Target, a DUF3088 family protein from Bacteroidota: MALKATIHKDRLFLLNPNFKDERLGAESQFYFCPFNAMLEGVLHYYPELKDKLDITYVDFPRPRKPIIHFLGEENQGTPVLVLPSGQEHSTQLPVQQYRENRFIHGSEGIAAYLAEKYGIALIHP

Starting binder, a 91-residue minibinder: MSRRERREVEEELRVLEDFLRAIERHVRMGRKSPEAFYRDYLRTLDPEAREIVKETHEASEASPKEMVSRAGRYYLRLRIRYLRKLLRESR

Computed backbone of the complex, before any changes:
Amino acid sequence: MALKATIHKDRLFLLNPNFKDERLGAESQFYFCPFNAMLEGVLHYYPELKDKLDITYVDFPRPRKPIIHFLGEENQGTPVLVLPSGQEHSTQLPVQQYRENRFIHGSEGIAAYLAEKYGIALIHP
Amino acid sequence: MSRRERREVEEELRVLEDFLRAIERHVRMGRKSPEAFYRDYLRTLDPEAREIVKETHEASEASPKEMVSRAGRYYLRLRIRYLRKLLRESR
Repeated sequence: MALKATIHKDRLFLLNPNFKDERLGAESQFYFCPFNAMLEGVLHYYPELKDKLDITYVDFPRPRKPIIHFLGEENQGTPVLVLPSGQEHSTQLPVQQYRENRFIHGSEGIAAYLAEKYGIALIHP
Repeated sequence: MSRRERREVEEELRVLEDFLRAIERHVRMGRKSPEAFYRDYLRTLDPEAREIVKETHEASEASPKEMVSRAGRYYLRLRIRYLRKLLRESR
């Protein structure tokens, strides 16, 4: 039976830092993702969020099975947040949908959602 | 690298250089939102070029807006640099 259980907490998928990217060819070069790093900074500023979110880290290579489980093979990019079942949100947020799961991909949209729902500060333009 | 592989690298390089130039024109003079520009740009590409752009975008972790931003342009420049290195080092 596919996972049909109600999602009760926001699920945030983040990318582990210090990865290699073969497409960039730097054989000894490690990278971190700036978009994921921005949300790590948000979690650092507002550590109370860590108790409100289900946070899962994935490694750079595909397949990213924890994400695929919710969002399918075509929606594996990070950072990505899967909304709880029935969660209301403003129409301005860039919410997408895969089957019964709604999600936001991208650090700016996720930060806006966290500000709207949890009352943290807004991202400065 | 084989002649076929070299042609594939040359094609990817051309596609990504064109994409970077298009982004830079948009940043300078564009009237569309970043998301609308990117969506419309993808529509102008033949299927093979579109897949090259999509693969690069996916690897960058960028949202559509971020792909057009300074961060996305930086990723493109790094990929282009690598492709140029491959061509320089091959026969």

The site on the target includes the arginines R23, R62 and R64, the acids D21 and E108, nonpolar surface at L15, L24, C33 and F35, and polar groups at T78, H105 and S107. The binder meets it mainly with helices 3, 4 and 5 and the loop after helix 3. Every structure and binding effect here is a computer prediction, at best a plausible guess, and none has been measured. Each design is compared with the parent, the best sequence so far.

We begin with E66→L in binder helix 4, where the glutamate lies against target F35 and hydrogen-bonds to target S107. The edit is predicted to be harmful. Leucine keeps the F35 contact and touches target E108, but its side chain cannot hydrogen-bond, and the extra packing probably fails to make up for that.

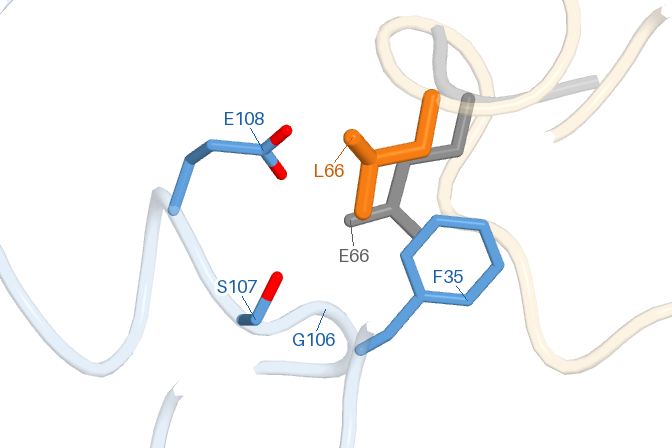
Close-up of E66→L with target F35, S107 and E108, showing the old side chain in gray, the new one in orange and target residues in blue. These views use one predicted model apiece and draw its polar contacts as dashes; some don't hold up in repeat predictions, and the text doesn't count them.

The next design is A59→Q/R79→I. Binder A59, in helix 3, only grazes target D21, R23 and F60. Binder R79, in helix 5, rests on target R23 despite their shared charge and hydrogen-bonds to its backbone. The pair is predicted to be very harmful. Q59 reaches target R23 and F60, while I79 touches R23 without the hydrogen bond, and binder Y82 loses its contact with R23. The missing bond is a plausible cause, though either edit could be responsible.

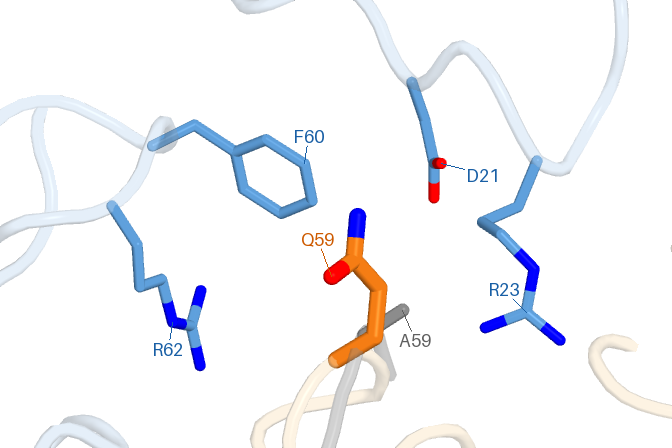
A59→Q with target D21, R23, F60 and R62.

E66→M/R79→L replaces both the binder's hydrogen-bond partner for target S107 and its partner for the target R23 backbone. The prediction is a large loss. M66 lies against target F35 and E108, and L79 against R23 and L24, while binder L78 slips off L24. Both hydrogen bonds are gone, suggesting that nonpolar contact is a poor substitute at one or both positions.

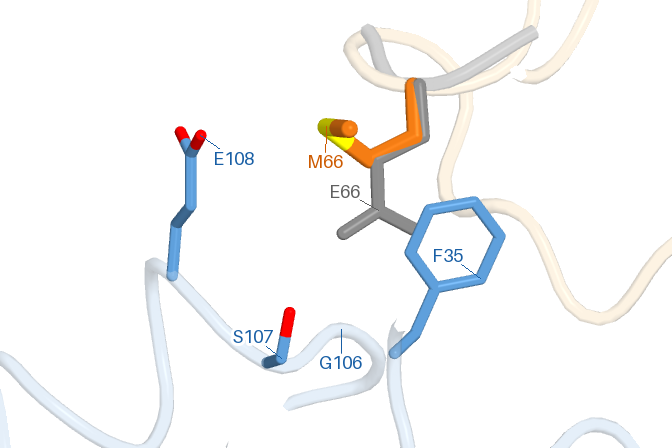
E66→M with target F35, S107 and E108.

E61→M changes the binder loop after helix 3. This glutamate forms salt bridges with target R62 and R64, hydrogen-bonds to the side chain and backbone of T78, and nestles against L15 and C33. Harm is predicted. Methionine gives all of this up for contact with target F35. A spot lined with arginines and hydrogen-bond donors likely needs a carboxylate to satisfy it.

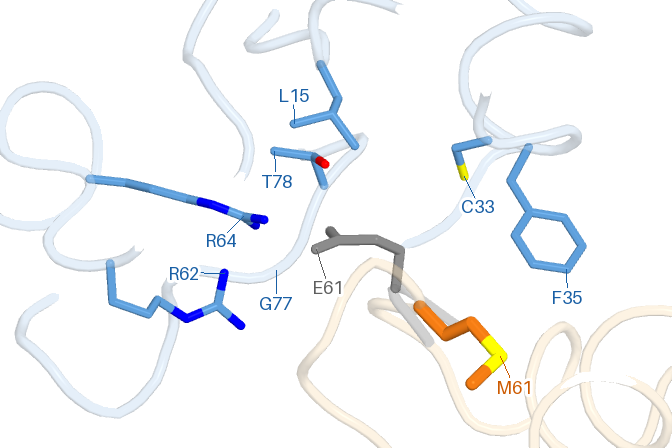
E61→M with target L15, C33, F35, R62, R64 and T78.

In E55→D/A59→R, both edits fall on helix 3 residues that just brush target R23. Together they are predicted to be harmful. D55 gains a salt bridge with R23, but R59 puts positive charge beside target R23 and R62, and binder Y75 loses its hydrogen bond to target D21. Repulsion may outweigh the new bridge, although the two edits cannot be judged separately.

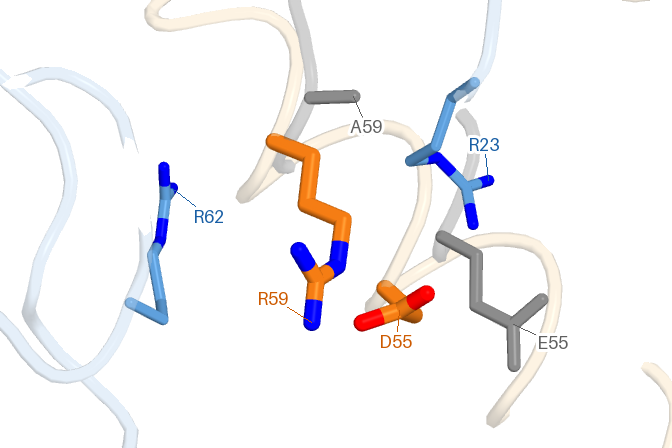
E55→D/A59→R with target R23 and R62.

E61→Q/K85→G swaps the glutamate that bridges target R62 and R64 for its amide, and changes a helix 5 lysine with no lasting target contact. This design is predicted to be very harmful. Q61 keeps the packing on target L15 and C33 and hydrogen-bonds to R64 and T78, but forms no salt bridge. As with methionine, the missing charge is a likely cost. G85 touches nothing on the target, yet glycine may also weaken its helix.

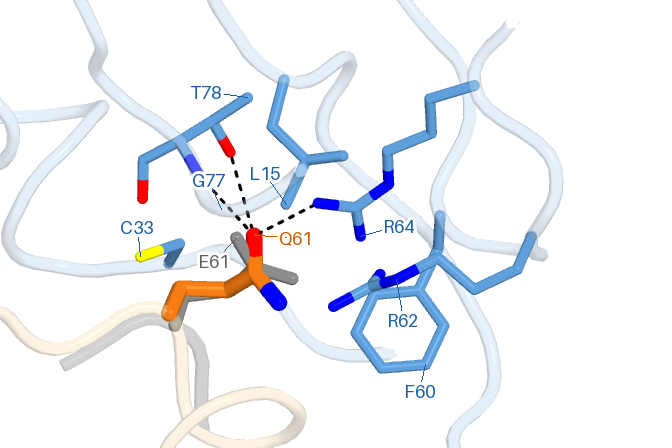
E61→Q with target L15, C33, F60, R62, R64 and T78.

Next comes A62→V/Y75→F. Binder A62, in the loop, sits on target F35, and Y75, in helix 5, lies on target L24 and hydrogen-bonds to D21. Predicted binding suffers badly. Both new residues keep the nonpolar contacts, but phenylalanine has no hydroxyl for D21, and binder T56 and Y82 lose their contacts with target R23. The absent hydroxyl may be the cause, as may a bulkier valine shifting the loop.

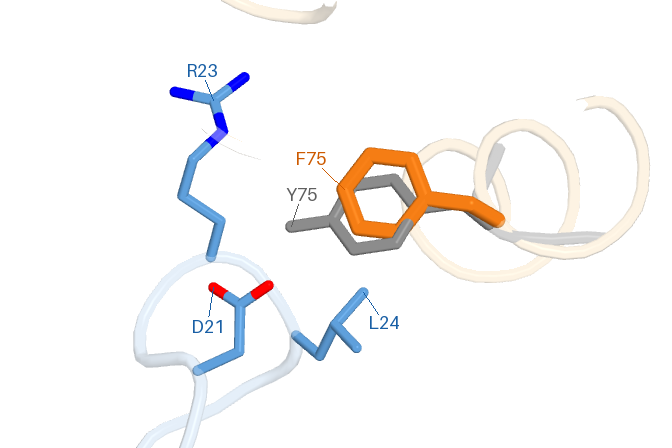
Y75→F with target D21, R23 and L24.

E66→K/R79→F reverses the binder's charge beside target F35 and S107 and puts a ring in place of the arginine bonded to the target R23 backbone. The combination is predicted to be very harmful. The model cannot place this binder on the target with confidence, so there are no trustworthy new contacts to explain the result.

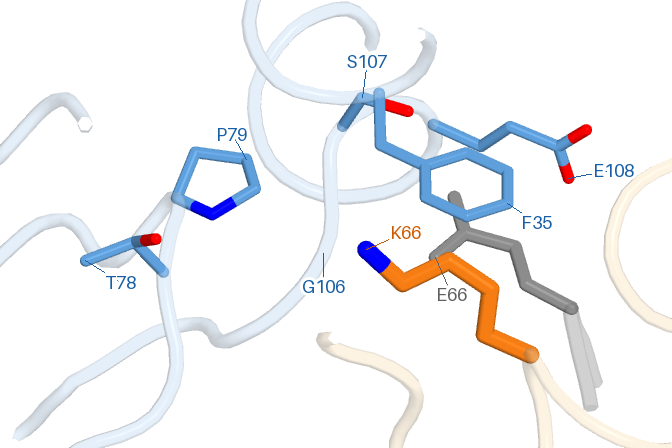
E66→K with target F35, T78, S107 and E108.

Y75→M edits only the tyrosine that spans target D21 and L24. It is predicted to be harmful. Methionine leaves both partners and turns to target F35. Phenylalanine also lacked the bond to D21, which suggests that the position benefits from having both a ring for the leucine and a hydroxyl for the aspartate.

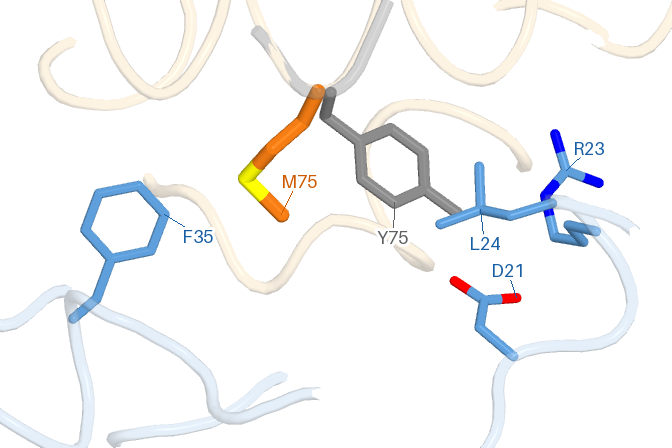
Y75→M with target D21, R23, L24 and F35.

E58→P alters a helix 3 residue that holds target R62 through packing, a salt bridge and a backbone hydrogen bond. The model predicts harm. Proline has no stable target contact, binder T56 loses its bond to target R23, and binder E61 comes away from target L15 and C33. Besides removing the charge, proline probably distorts the helix and displaces its neighbours.

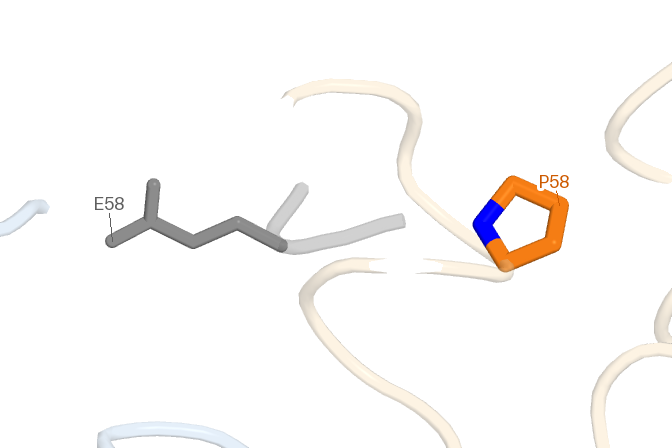
E58→P, with the old binder laid onto the new pose and no target residue near enough to draw.

In S63→N/R70→S, the loop serine only skims target H105 and G106, and the helix 5 arginine has no consistent target contact. This design is predicted to be helpful and becomes the parent. N63 lies against target H105 and hydrogen-bonds to its backbone, while S70 stays clear of the target. The longer amide seems to reach a strand that serine could not, though this pair alone cannot assign the credit.

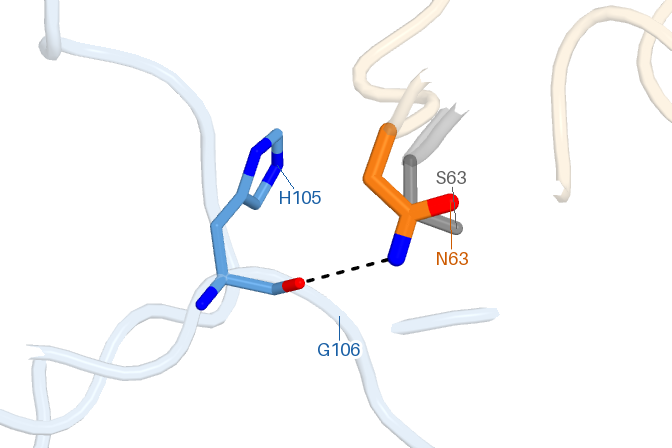
S63→N with target H105 and G106.

H57→K changes a helix 3 residue that does not engage the target. It is predicted to be helpful, and the new parent carries it along with N63 and S70. Lysine makes no steady target contact either, but neighbouring binder E58 regains the packing and salt bridge with target R62 seen in the starting design. The benefit may be indirect, through how this end of the helix sits.

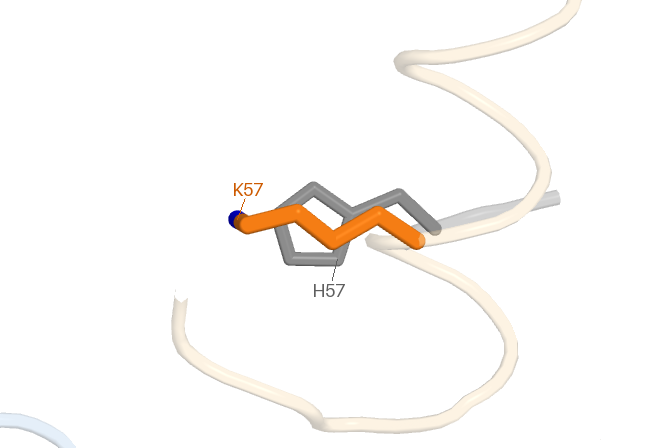
H57→K, with no target residue near enough to draw.

R4→E/R91→Q edits helix 1 and the binder's C-terminus, neither residue being in regular contact with the target. The pair is predicted to be harmless but no improvement, so the parent stays. The new residues also remain away from the interface, which probably explains why the shift in charge matters so little.

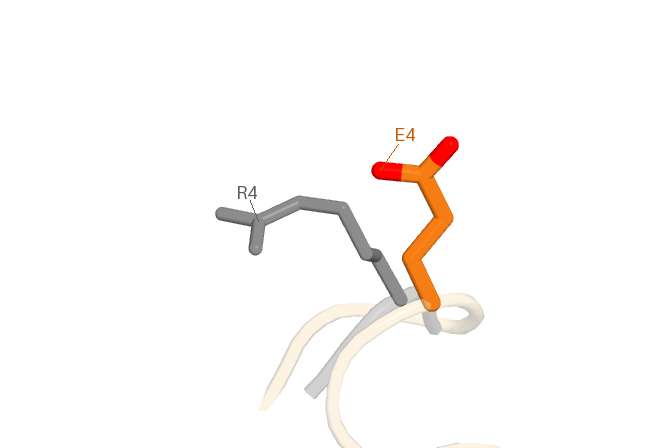
R4→E, with no target residue near enough to draw.

A59→R/E66→K replaces the alanine at the fringe of target D21, R23 and F60, and the glutamate that, in this parent, touches target F35 and bonds to the S107 backbone. A large drop in binding is predicted. R59 forms a salt bridge with target E22, and K66 forms one with target E108. However, R59 again crowds the positive charges of target R23 and R62, the S107 bond disappears, and binder T56 and A62 lose target R23 and F35, respectively. The new bridges apparently cannot repay these costs.

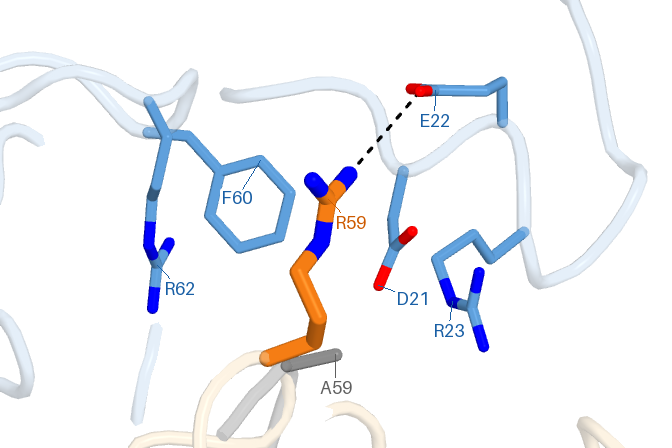
A59→R with target D21, E22, R23, F60 and R62.

E61→V/A62→P rewrites the binder loop, where E61 ties together target R62, R64, T78 and now H105, and A62 rests on target F35. This is predicted to be very harmful. V61 touches only F35, and P62 moves to target G77, T78 and H105. Binder E58 loses its salt bridge with target R62, and N63 its packing on H105. Losing the carboxylate is again a likely cause, perhaps compounded by proline reshaping the loop.

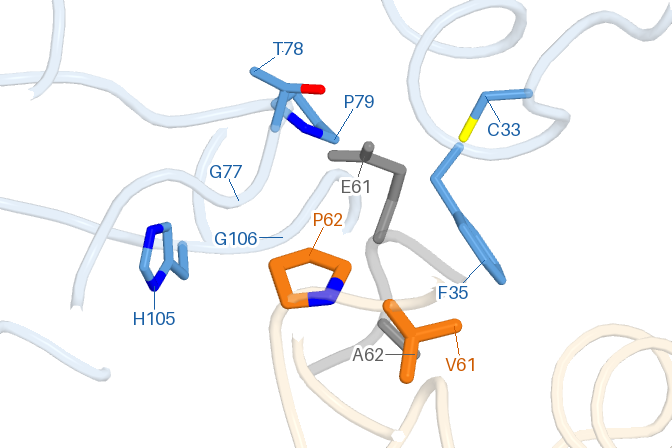
E61→V/A62→P with target C33, F35, G77, T78 and H105.

N63→S restores the original serine in place of the asparagine bonded to the backbone of target H105, keeping K57 and S70. The reversal is predicted to be harmful. Serine once more only grazes target H105 and G106, and binder E58 loses its packing on target R62. This single edit shows that N63 contributes in its own right, probably through its reach to H105.

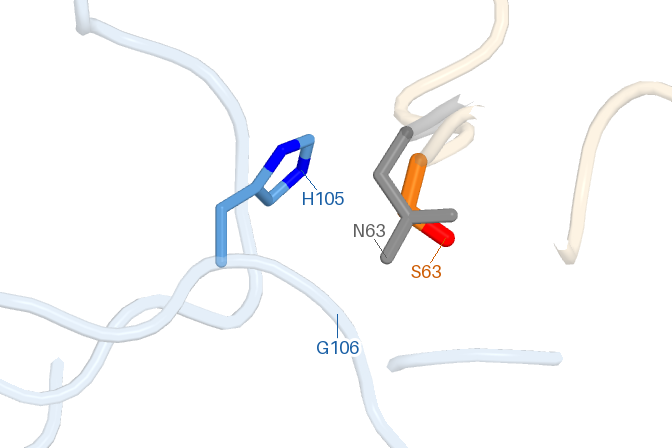
N63→S with target H105 and G106.

E55→R/E66→K reverses two binder charges, one at the edge of target R23 and one beside target F35 and S107. The predicted effect is very harmful. R55 still hardly meets R23. K66 bridges to target E108 but loses the S107 bond, and binder A62 leaves target F35. Every replacement tried at position 66 has fared poorly, which points to the glutamate's hydrogen bond, though lysine was never tested alone.

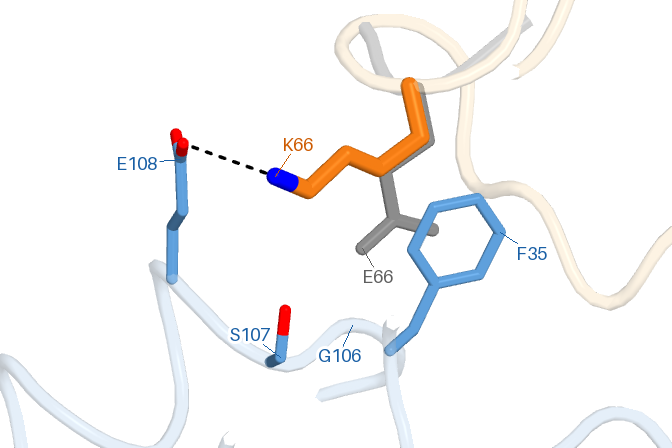
E66→K with target F35, S107 and E108.

The best design overall is H57→K/S63→N/R70→S, which is predicted to bind far better than the starting binder, with a confidently modelled interface: MSRRERREVEEELRVLEDFLRAIERHVRMGRKSPEAFYRDYLRTLDPEAREIVKETKEASEANPKEMVSSAGRYYLRLRIRYLRKLLRESR

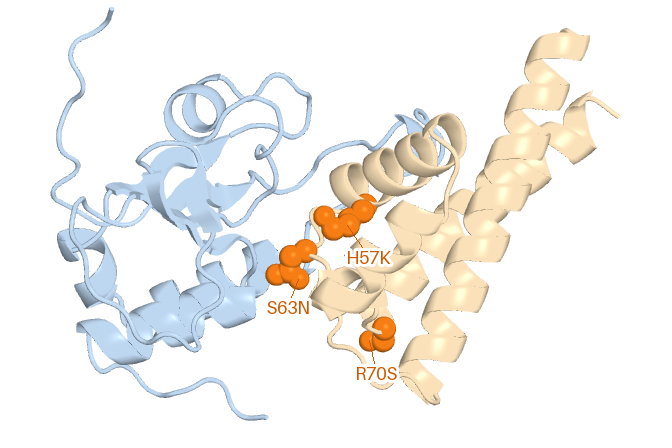
The final complex, with the target in pale blue, the binder in pale orange and the side chains that differ from the start as orange spheres.

For this target, the predictions favor a binder that combines nonpolar packing with well-placed polar groups. Glutamates at binder positions 58 and 61 meet target R62, with E61 also holding R64 and T78. E66 supplies a hydrogen bond to target S107, while K65 pairs with E108. Position 63 favors asparagine over serine to reach target H105, and position 57 favors lysine over histidine, apparently indirectly. S70 is carried along with no benefit of its own established.

Position 75 favors tyrosine, spanning target D21 and L24. In the modelled complex, the small binder residues A62 and A71 cover target F35, L78 and Y82 cover L24, and E12, T56 and R79 surround target R23. Arginine looks worth keeping at 79 despite the like charge, although it was only ever replaced alongside another edit.

The predictions argue against trading these hydrogen bonds and salt bridges for nonpolar contact, and against proline at 58. More tentatively, because the edits came in pairs, they disfavor arginine at 55 or 59 near the target's arginines, larger residues at 62, and lysine at 66, even when it gains a salt bridge.